# Reading a Nanobody Interface on an Excisionase-Family Domain

The surface covered here is a patch of short helices and the loops between them. Its middle is greasy, lined with leucine, isoleucine and valine side chains, while charged arginine and glutamate residues stand around the edge. It belongs to a DNA binding domain-containing protein of the excisionase family from Pseudonocardiaceae. The binder is a nanobody, a single antibody domain that reaches its target mainly through three loops, CDR1, CDR2 and CDR3. All structures and binding effects described here are computer predictions; none has been measured.

Target sequence: MTSAGAGPDRPAPVFYNVAEAADLLRLDQSTLYRHLRSGRFPAVKIGGRYVVPRVVLERLITDVLAVGTCLDIADWAERSGFAGGAA

Starting nanobody: EVQLVESGGGLVQPGGSLRLSCAASGFTSDFNPMAWFRQAPGKEREGVSGISSSGRFIYYADSVKGRFTISSDNAKNTVYLQMNSLRPEDTAVYYCARPGLSLSSSGRARLLDYWGKGTLVTVSS

In silico complex, binder last:
């Protein structure tokens, strides 16, 4: 059995699935999925599945750092223009 | 399992420069944003600068914009904070961090604070 973090040699993905995104953000997977289903977290839905653009995750962490307290994810997504594209 | 070791602090005169380093180990993924915080005596810890894993997104506190530069060297797993034009109010213990998130059921996100021992920067004439 290999750990999920044992093989970082693969190219960085453009998109993460829900489990990957939750792990990278150190979030509970069910919590992230709930927000994705409700439309409050930026994502792209392909078929029946959600994927989260890498750029969304990168921007979110730096923006939360800049706020210094907490932010509402839905408000942030709106301000950022749903940065699921490089917007 | 992630370890962050800060170095490069010291005593410097106003107007001087210092470069802080944060050596990172124990990373298991290619997604490693990094941040610097500082805490002056008697004050709360504050965010100073942050850099996304790719380096594409960078944050500076207003008090340090134009004077401090954050950068990374992924080959060395090291993040730097170049501090120029230092002022007495920059005196603080500087901490490196790898930020994560806490996301509530109501959709509120905040950073999970994670910091080590820090490195002292003293700016005094």
């Amino acid at each position: 059995m290999t750990s999920a973090g044992a093989g970082p040699d693969r190219p960085a993905p453009v998109f993460y699935n829900v489990a990957e995104a939750a792990d990278l953000l150190r979030l509970d997977q069910s919590t992230l999925y709930r927000h994705l289903r409700s439309g409050r977290f930026p994502a792209v839905k392909i078929g029946g599945r959600y994927v989260v653009p890498r750029v969304v995750l990168e921007r979110l962490i730096t923006d939360v750092l800049a706020v210094g307290t907490c932010l509402d994810i839905a408000d942030w997504a709106e301000r950022s223009g749903f940065a699921g594209g490089a917007a | 399992e992630v370890q962050l070791v800060e170095s490069g602090g010291g005593l410097v005169q106003p107007g001087g420069s210092l470069r802080l380093s944060c050596a990172a180990s124990g990373f298991t993924s290619d997604f490693n944003p990094m941040a610097w915080f500082r805490q002056a005596p008697g004050k709360e810890r504050e965010g100073v600068s942050g850099i996304s894993s790719s380096g594409r997104f960078i944050y500076y506190a207003d008090s340090v914009k134009g004077r401090f530069t954050i950068s990374s060297d992924n080959a060395k797993n090291t993040v730097y904070l170049q501090m120029n034009s230092l002022r007495p109010e920059d005196t603080a213990v500087y901490y490196c961090a790898r930020p994560g998130l806490s996301l509530s059921s109501s959709g509120r996100a905040r950073l999970l604070d994670y910091w080590g021992k820090g490195t002292l920067v003293t700016v005094s004439s």

Residues are numbered sequentially along each chain, not by an antibody scheme. In the starting model, CDR1 and CDR2 lie along the target helix containing Glu58 and Ile61. The binder's Phe57 rests on the target's Val55, Glu58, Arg59 and Thr62, and its Asp30 pairs with the target's Arg54. CDR3 reaches across to the target's Leu25, Leu27, His35 and Ile73.

## 1. Pro99 and Ala109

Leucine replaces Pro99 and valine replaces Ala109, both in CDR3. The design scores above the starting sequence and becomes the parent sequence. Pro99 touches the target's Ile61; Leu99 touches Ile61 and Leu65. Val109 keeps the backbone-to-backbone hydrogen bond with the target's Leu71 and the contact with Ile73, and adds packing on Leu71. Larger nonpolar side chains probably suit this greasy surface, though the two contributions cannot be separated.

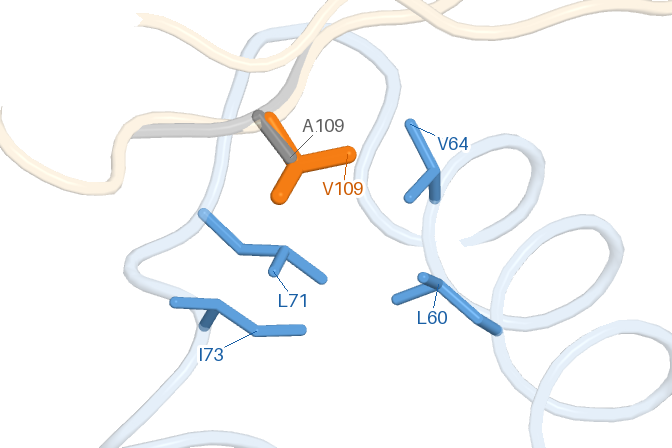
Valine (orange) in place of Ala109 (gray), with the target's Leu60, Val64, Leu71 and Ile73 in blue. In every panel, a dashed line is a polar contact in that particular model; only those that persist from model to model count as bonds in the text.

## 2. Ser52 and Tyr59

In CDR2, lysine replaces Ser52 and phenylalanine replaces Tyr59. Together they score far below the parent sequence, which is retained. Lys52 gains a salt bridge with the target's Glu58, but Phe59 keeps only Leu65 of the Leu65 and Ala66 pair that Tyr59 touches. Nearby, the binder's Ser54 loses its side-chain hydrogen bond to Glu58. One new charge pair may not repay these scattered losses; which substitution does the harm is unknown.

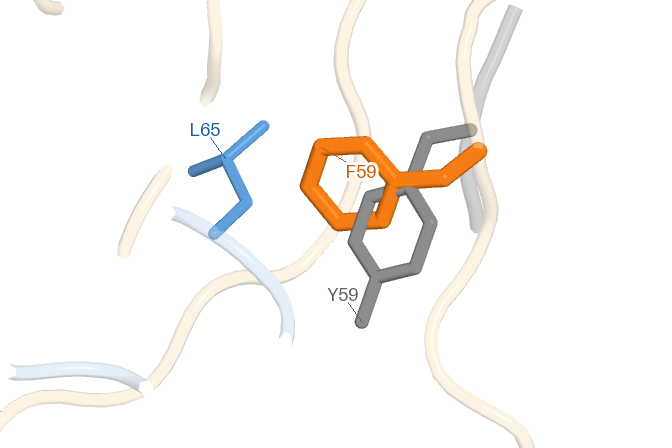
Phenylalanine in place of Tyr59, with the earlier binder laid onto the new pose and the target's Leu65 shown.

## 3. Leu99

Glycine in place of Leu99 is a single CDR3 substitution. It is expected to reduce affinity greatly, so the parent sequence stands. Leu99 rests on the target's Ile61 and Leu65, whereas the model cannot place Gly99 with confidence. Glycine has no side chain with which to cover those nonpolar residues, a likely reason for the drop.

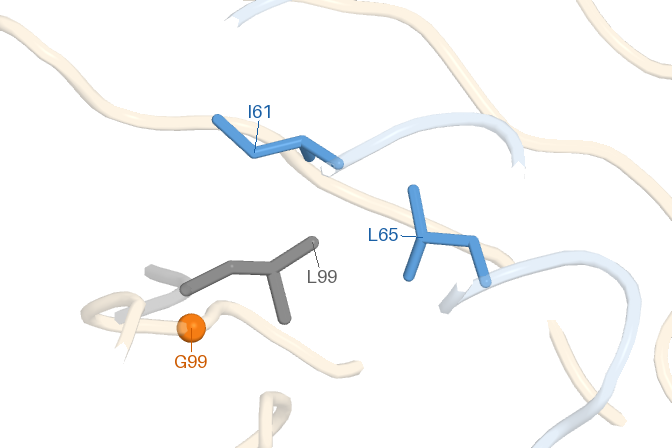
Glycine in place of Leu99, beside the target's Ile61 and Leu65.

## 4. Ser102 and Arg108

Arginine replaces Ser102 and serine replaces Arg108, so a positive charge leaves one CDR3 position and appears at another. The pair scores above the parent sequence and is carried forward. Ser102 only grazes the target's Leu25 and Leu27, while Arg102 lies against Arg26. Position 108 has the same slight contact with Cys70 and Leu71 before and after. Since Arg102 meets a residue of like charge, the contacts do not clearly explain the gain, nor say which substitution earns it.

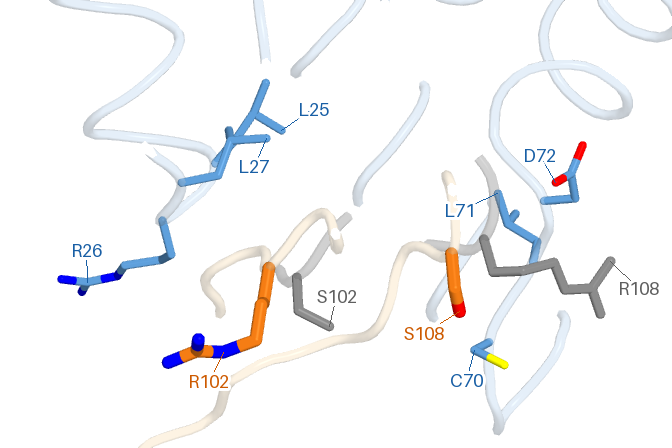
Arginine in place of Ser102 and serine in place of Arg108, with the target's Leu25, Arg26, Leu27, Cys70, Leu71 and Asp72.

## 5. Phe57

Asparagine takes the place of Phe57 in CDR2. The design falls far below the parent sequence and is set aside. Phe57 spreads over the target's Val55, Glu58, Arg59 and Thr62; Asn57 keeps only Thr62. The smaller, polar side chain probably cannot replace the broad cover of an aromatic ring.

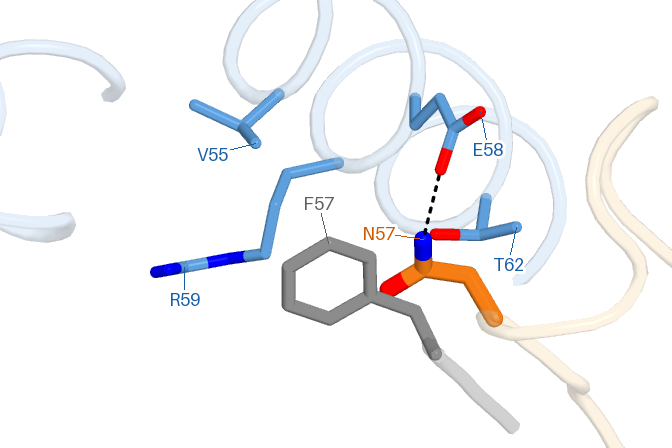
Asparagine in place of Phe57, with the target's Val55, Glu58, Arg59 and Thr62.

## 6. Gly107

Serine in place of Gly107 adds a small side chain to CDR3. It is nevertheless expected to reduce affinity greatly, and the parent sequence remains. Gly107 forms a backbone-to-backbone hydrogen bond with the target's Ile73, an arrangement the model no longer places confidently with Ser107. Glycine is the most flexible residue, so even a small side chain may disturb the loop here.

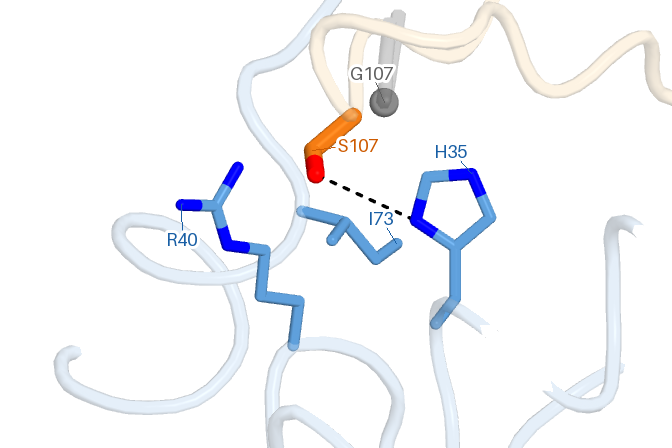
Serine in place of Gly107, with the target's His35, Arg40 and Ile73.

## 7. Leu103

Proline replaces Leu103, deep in the CDR3 contact. The design scores far below the parent sequence and is not kept. Leu103 shares a backbone-to-backbone hydrogen bond with the target's Leu25 and packs against Leu25, Leu27, His35, Phe41 and Ile73. No reliable placement is predicted for Pro103. Its rigid ring probably does not suit the backbone at this point.

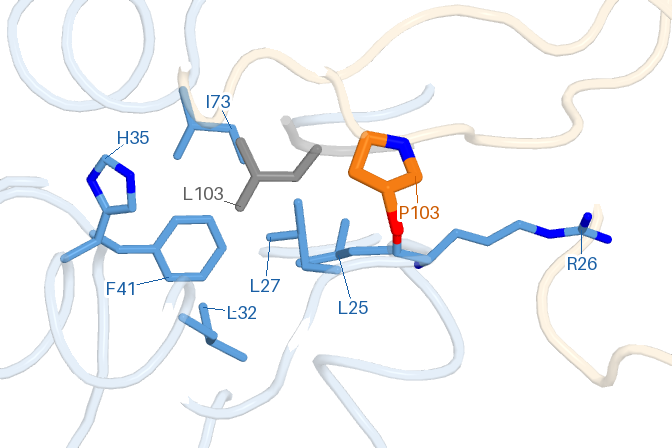
Proline in place of Leu103, with the target's Leu25, Arg26, Leu27, Leu32, His35, Phe41 and Ile73.

## 8. Phe57 and Tyr59

Glutamate replaces Phe57 and isoleucine replaces Tyr59, removing two aromatic rings from CDR2. Affinity is predicted to fall steeply, and the parent sequence is unchanged. Phe57 covers the target's Val55, Glu58, Arg59 and Thr62, while Tyr59 covers Leu65 and Ala66; neither replacement is placed with confidence. Glu57 would also bring a negative charge towards the target's Glu58, a plausible handicap, but the two effects remain entangled.

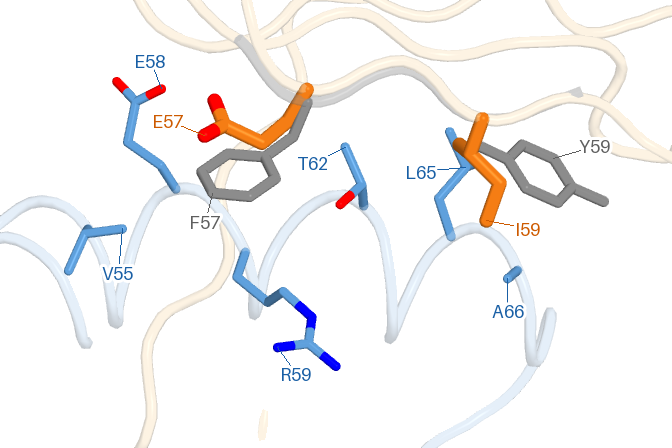
Glutamate in place of Phe57 and isoleucine in place of Tyr59, laid onto the earlier pose, with the target's Val55, Glu58, Arg59, Thr62, Leu65 and Ala66.

## 9. Ser108

Valine in place of Ser108 tests a nonpolar side chain in CDR3. The result is below the parent sequence, so Ser108 stays. Ser108 has only slight contact with the target's Cys70 and Leu71, whereas Val108 packs against Cys70. More contact accompanies a lower score, and the listed contacts do not explain why.

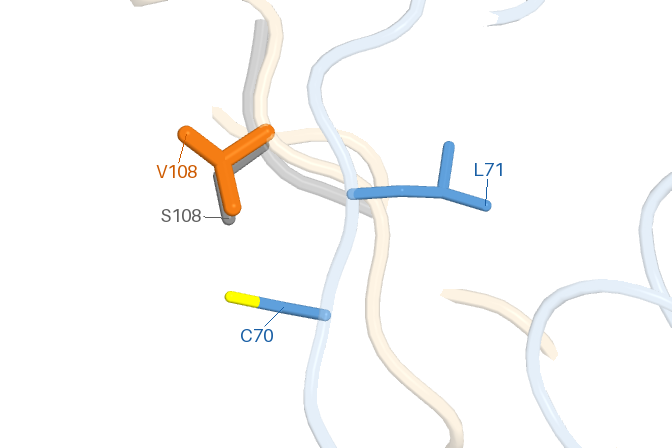
Valine in place of Ser108, with the target's Cys70 and Leu71.

## 10. Leu103

Tyrosine now replaces Leu103. The design scores far below the parent sequence, which again stands. Tyr103 keeps the backbone bond to the target's Leu25 and every packing partner of Leu103, and even gains a hydrogen bond to His35. The contact list therefore does not account for the loss; the larger, more polar side chain may simply fit this mostly nonpolar site poorly.

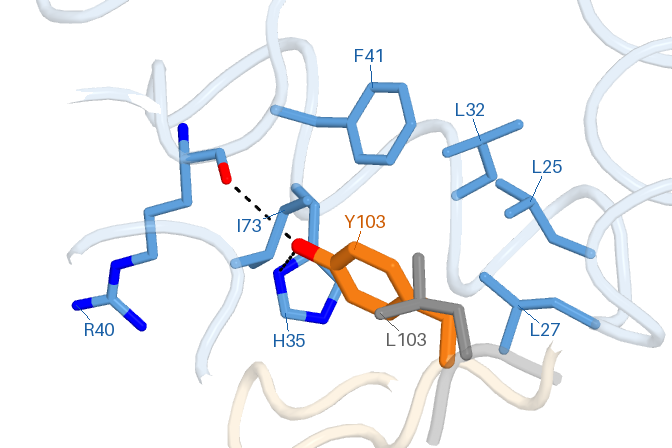
Tyrosine in place of Leu103, with the target's Leu25, Leu27, Leu32, His35, Arg40, Phe41 and Ile73.

## 11. Arg102 and Val109

Tyrosine replaces Arg102 and leucine replaces Val109, both in CDR3. Together they are expected to reduce affinity greatly and are dropped. Arg102 lies against the target's Arg26; Tyr102 has only faint contact with Leu25 and Arg26. Leu109 retains the backbone bond to Leu71 and packing on Leu60, Val64 and Leu71, but loses Ile73. The extra size of leucine may fit less well, though the design cannot assign the loss to either position.

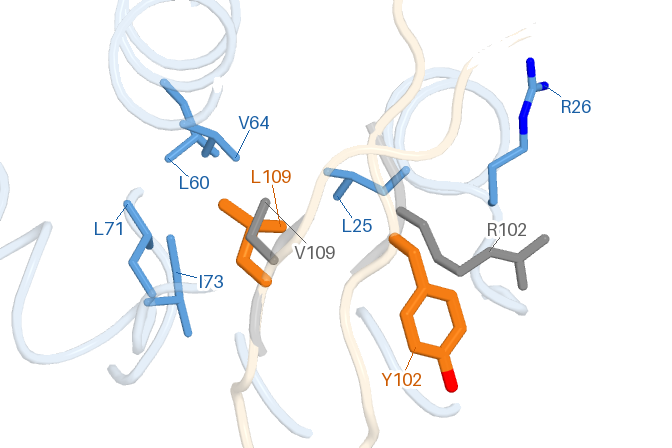
Tyrosine in place of Arg102 and leucine in place of Val109, with the target's Leu25, Arg26, Leu60, Val64, Leu71 and Ile73.

## 12. Val109

Proline replaces Val109 alone. Its score lies far beneath that of the parent sequence, and Val109 is retained. Val109 combines packing on the target's Leu60, Val64, Leu71 and Ile73 with a backbone-to-backbone hydrogen bond to Leu71. Pro109 has no confidently modelled position, perhaps because its rigid ring disturbs that backbone pairing.

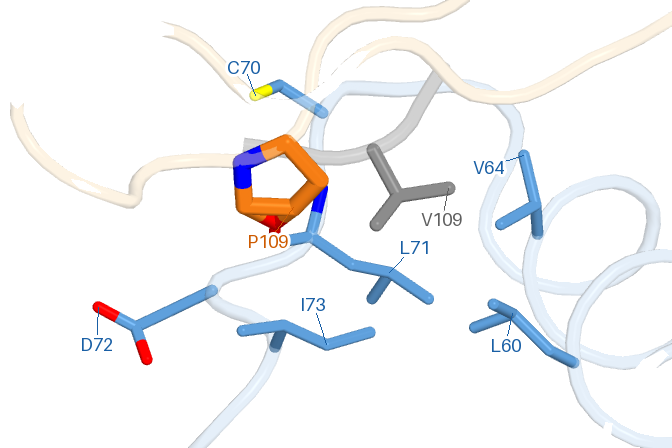
Proline in place of Val109, with the target's Leu60, Val64, Cys70, Leu71, Asp72 and Ile73.

## 13. Asp30 and Leu99

Tyrosine replaces Asp30 in CDR1, and threonine replaces Leu99 in CDR3. The combined design scores far below the parent sequence, which is kept. Asp30 makes a salt bridge and a backbone hydrogen bond to the target's Arg54 and also touches Ala12 and Pro13; Leu99 packs on Ile61. Neither new residue is placed reliably. Losing a negative charge opposite Arg54 may contribute, but so may the smaller, more polar Thr99.

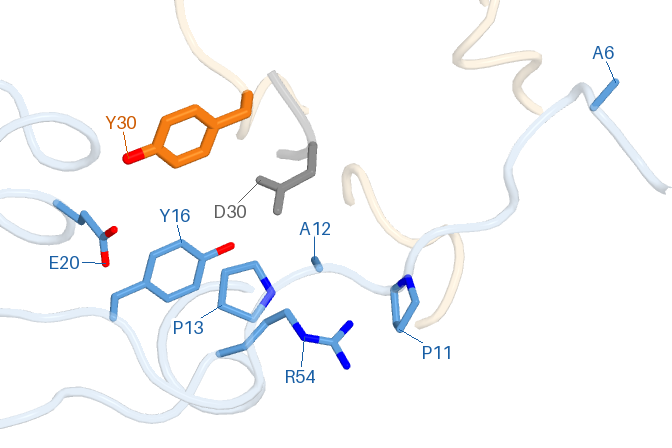
Tyrosine in place of Asp30, with the target's Ala6, Pro11, Ala12, Pro13, Tyr16, Glu20 and Arg54.

## 14. Leu103

Methionine is the next replacement for Leu103. This design scores above the parent sequence and takes over as the new parent. Met103 keeps the backbone bond to the target's Leu25 and the same packing on Leu25, Leu27, His35, Phe41 and Ile73. With no contact gained or lost, the list cannot explain the improvement; a flexible, nonpolar side chain may settle better among these neighbors.

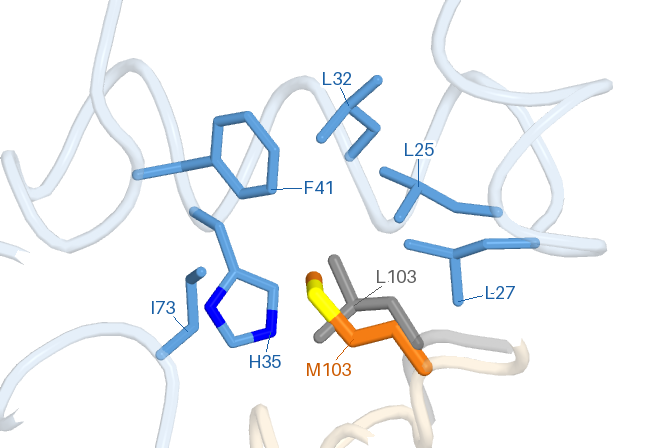
Methionine in place of Leu103, with the target's Leu25, Leu27, Leu32, His35, Phe41 and Ile73.

## 15. Asp30

Isoleucine in place of Asp30 changes CDR1 alone. It is expected to reduce affinity greatly, so Asp30 remains. The salt bridge and backbone hydrogen bond to the target's Arg54 both disappear, leaving Ile30 in slight contact with Ala12 and Tyr16. An uncharged side chain cannot pair with arginine's positive charge, which probably accounts for part of the loss.

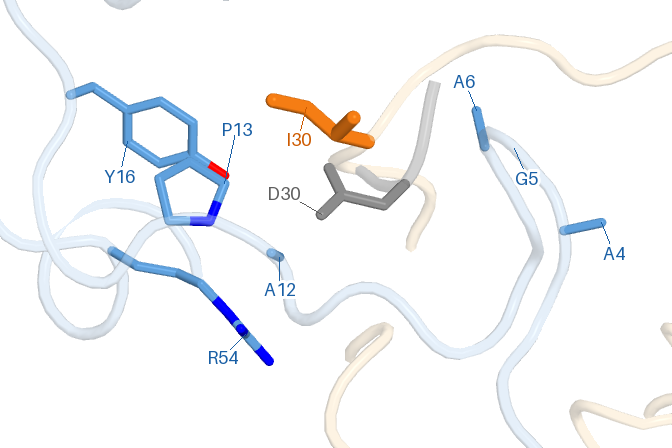
Isoleucine in place of Asp30, with the target's Ala4, Gly5, Ala6, Ala12, Pro13, Tyr16 and Arg54.

## 16. Pro33 and Ser54

Asparagine replaces Pro33 in CDR1 and leucine replaces Ser54 in CDR2. The pair scores far below the parent sequence and goes no further. Asn33 still packs on the target's Ile61, as Pro33 does. Ser54 hydrogen-bonds to Glu58 through both backbone and side chain, while Leu54 has no lasting contact with the target. Leucine's nonpolar side chain cannot replace serine's hydrogen bond, a likely contributor, although Asn33 is not cleared of blame.

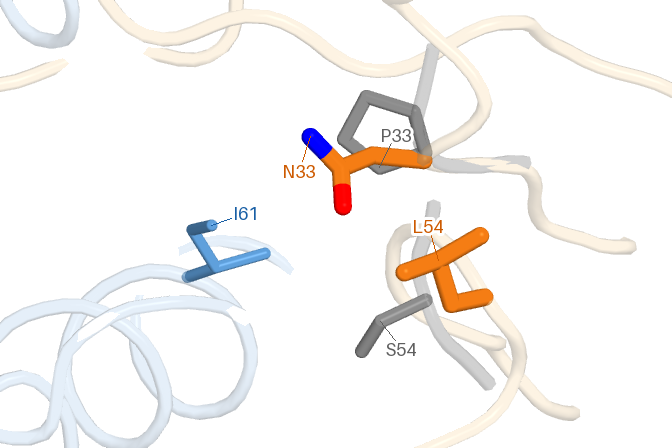
Asparagine in place of Pro33 and leucine in place of Ser54, with the earlier binder laid onto the new pose and the target's Ile61 shown.

## 17. Gly100 and Arg110

Serine replaces Gly100 and lysine replaces Arg110 in CDR3. The design scores level with the parent sequence, which is kept. Position 100 has the same faint contact with the target's Arg26 and Ile61 before and after, and position 110 still packs on Cys70. Lysine preserves arginine's positive charge, consistent with the lack of change.

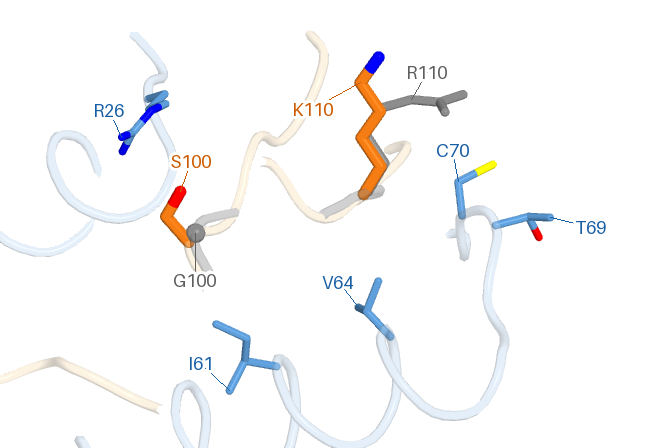
Serine in place of Gly100 and lysine in place of Arg110, with the target's Arg26, Ile61, Val64, Thr69 and Cys70.

## 18. Phe57

Asparagine again replaces Phe57, now in the parent sequence carrying Met103. It scores below that parent and is not adopted, though the drop is less severe than in the earlier background. The contacts change as before: packing on the target's Val55, Glu58 and Arg59 is lost, and only Thr62 remains. The missing aromatic surface is again the probable cause.

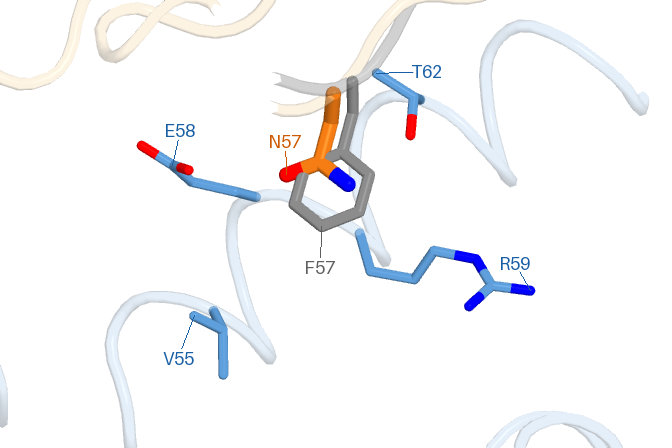
Asparagine in place of Phe57 in the Met103 background, with the target's Val55, Glu58, Arg59 and Thr62.

## 19. Asp113

Isoleucine replaces Asp113, near the end of CDR3. The design scores above the parent sequence and is carried forward. Neither Asp113 nor Ile113 has lasting contact with the target. Elsewhere, the binder's Ser52 gains a hydrogen bond to Glu58 and its Tyr114 one to Arg26, while Asp30 loses its salt bridge with Arg54. Any benefit is therefore probably indirect, and these mixed changes do not settle its cause.

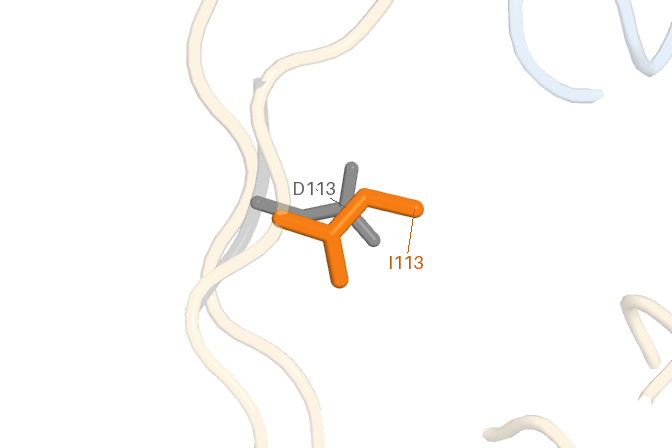
Isoleucine in place of Asp113, with no target residue close enough to be drawn.

## The final sequence

The last design is the best overall, and scores far above the starting sequence. It carries Leu99, Arg102, Met103, Ser108, Val109 and Ile113.

Final nanobody: EVQLVESGGGLVQPGGSLRLSCAASGFTSDFNPMAWFRQAPGKEREGVSGISSSGRFIYYADSVKGRFTISSDNAKNTVYLQMNSLRPEDTAVYYCARLGLRMSSSGSVRLLIYWGKGTLVTVSS

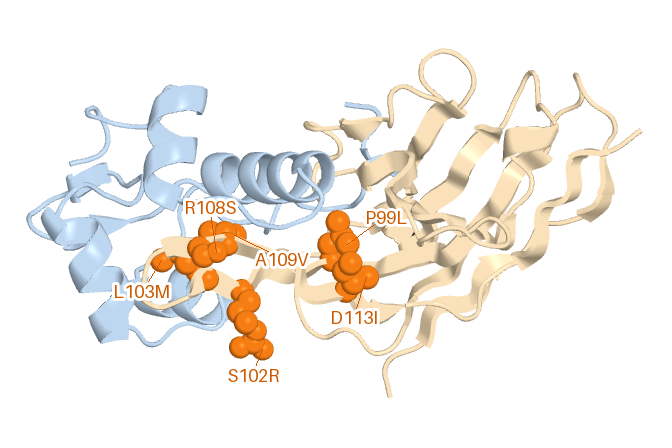
The whole final complex, with the target in pale blue, the binder in pale orange and the side chains that differ from the start as orange spheres.

## What this target wants from a binder

The predictions favor a nonpolar CDR3 core set against the target's greasy center. At position 103, methionine is preferred to leucine, while tyrosine and proline are both strongly disfavored. Valine suits position 109, where proline alone is costly; the cases against alanine and leucine rest on paired substitutions. Leucine serves well at position 99, and glycine there is poor. Gly107 is best left alone.

Around this core, Phe57 should stay aromatic: asparagine fails in two backgrounds. Tyr59 also seems worth keeping, though its replacements were never tested alone. Ser52 and Ser54 offer hydrogen bonds to the target's Glu58, and evidence against changing them likewise comes from pairs. Asp30 is favored over isoleucine opposite the target's Arg54, yet the final model keeps only its backbone bond, so the salt bridge may not be essential.

Some preferences resist a contact-based explanation. Serine is favored over valine at position 108, Arg102 has support only from paired changes, and Ile113 helps without touching the target. Positions 100 and 110 appear tolerant of the one conservative pair tried. Above all, the predictions advise against putting proline into the CDR3 backbone contacts, trimming the side chains that cover the greasy center, or counting a new contact as a gain in itself.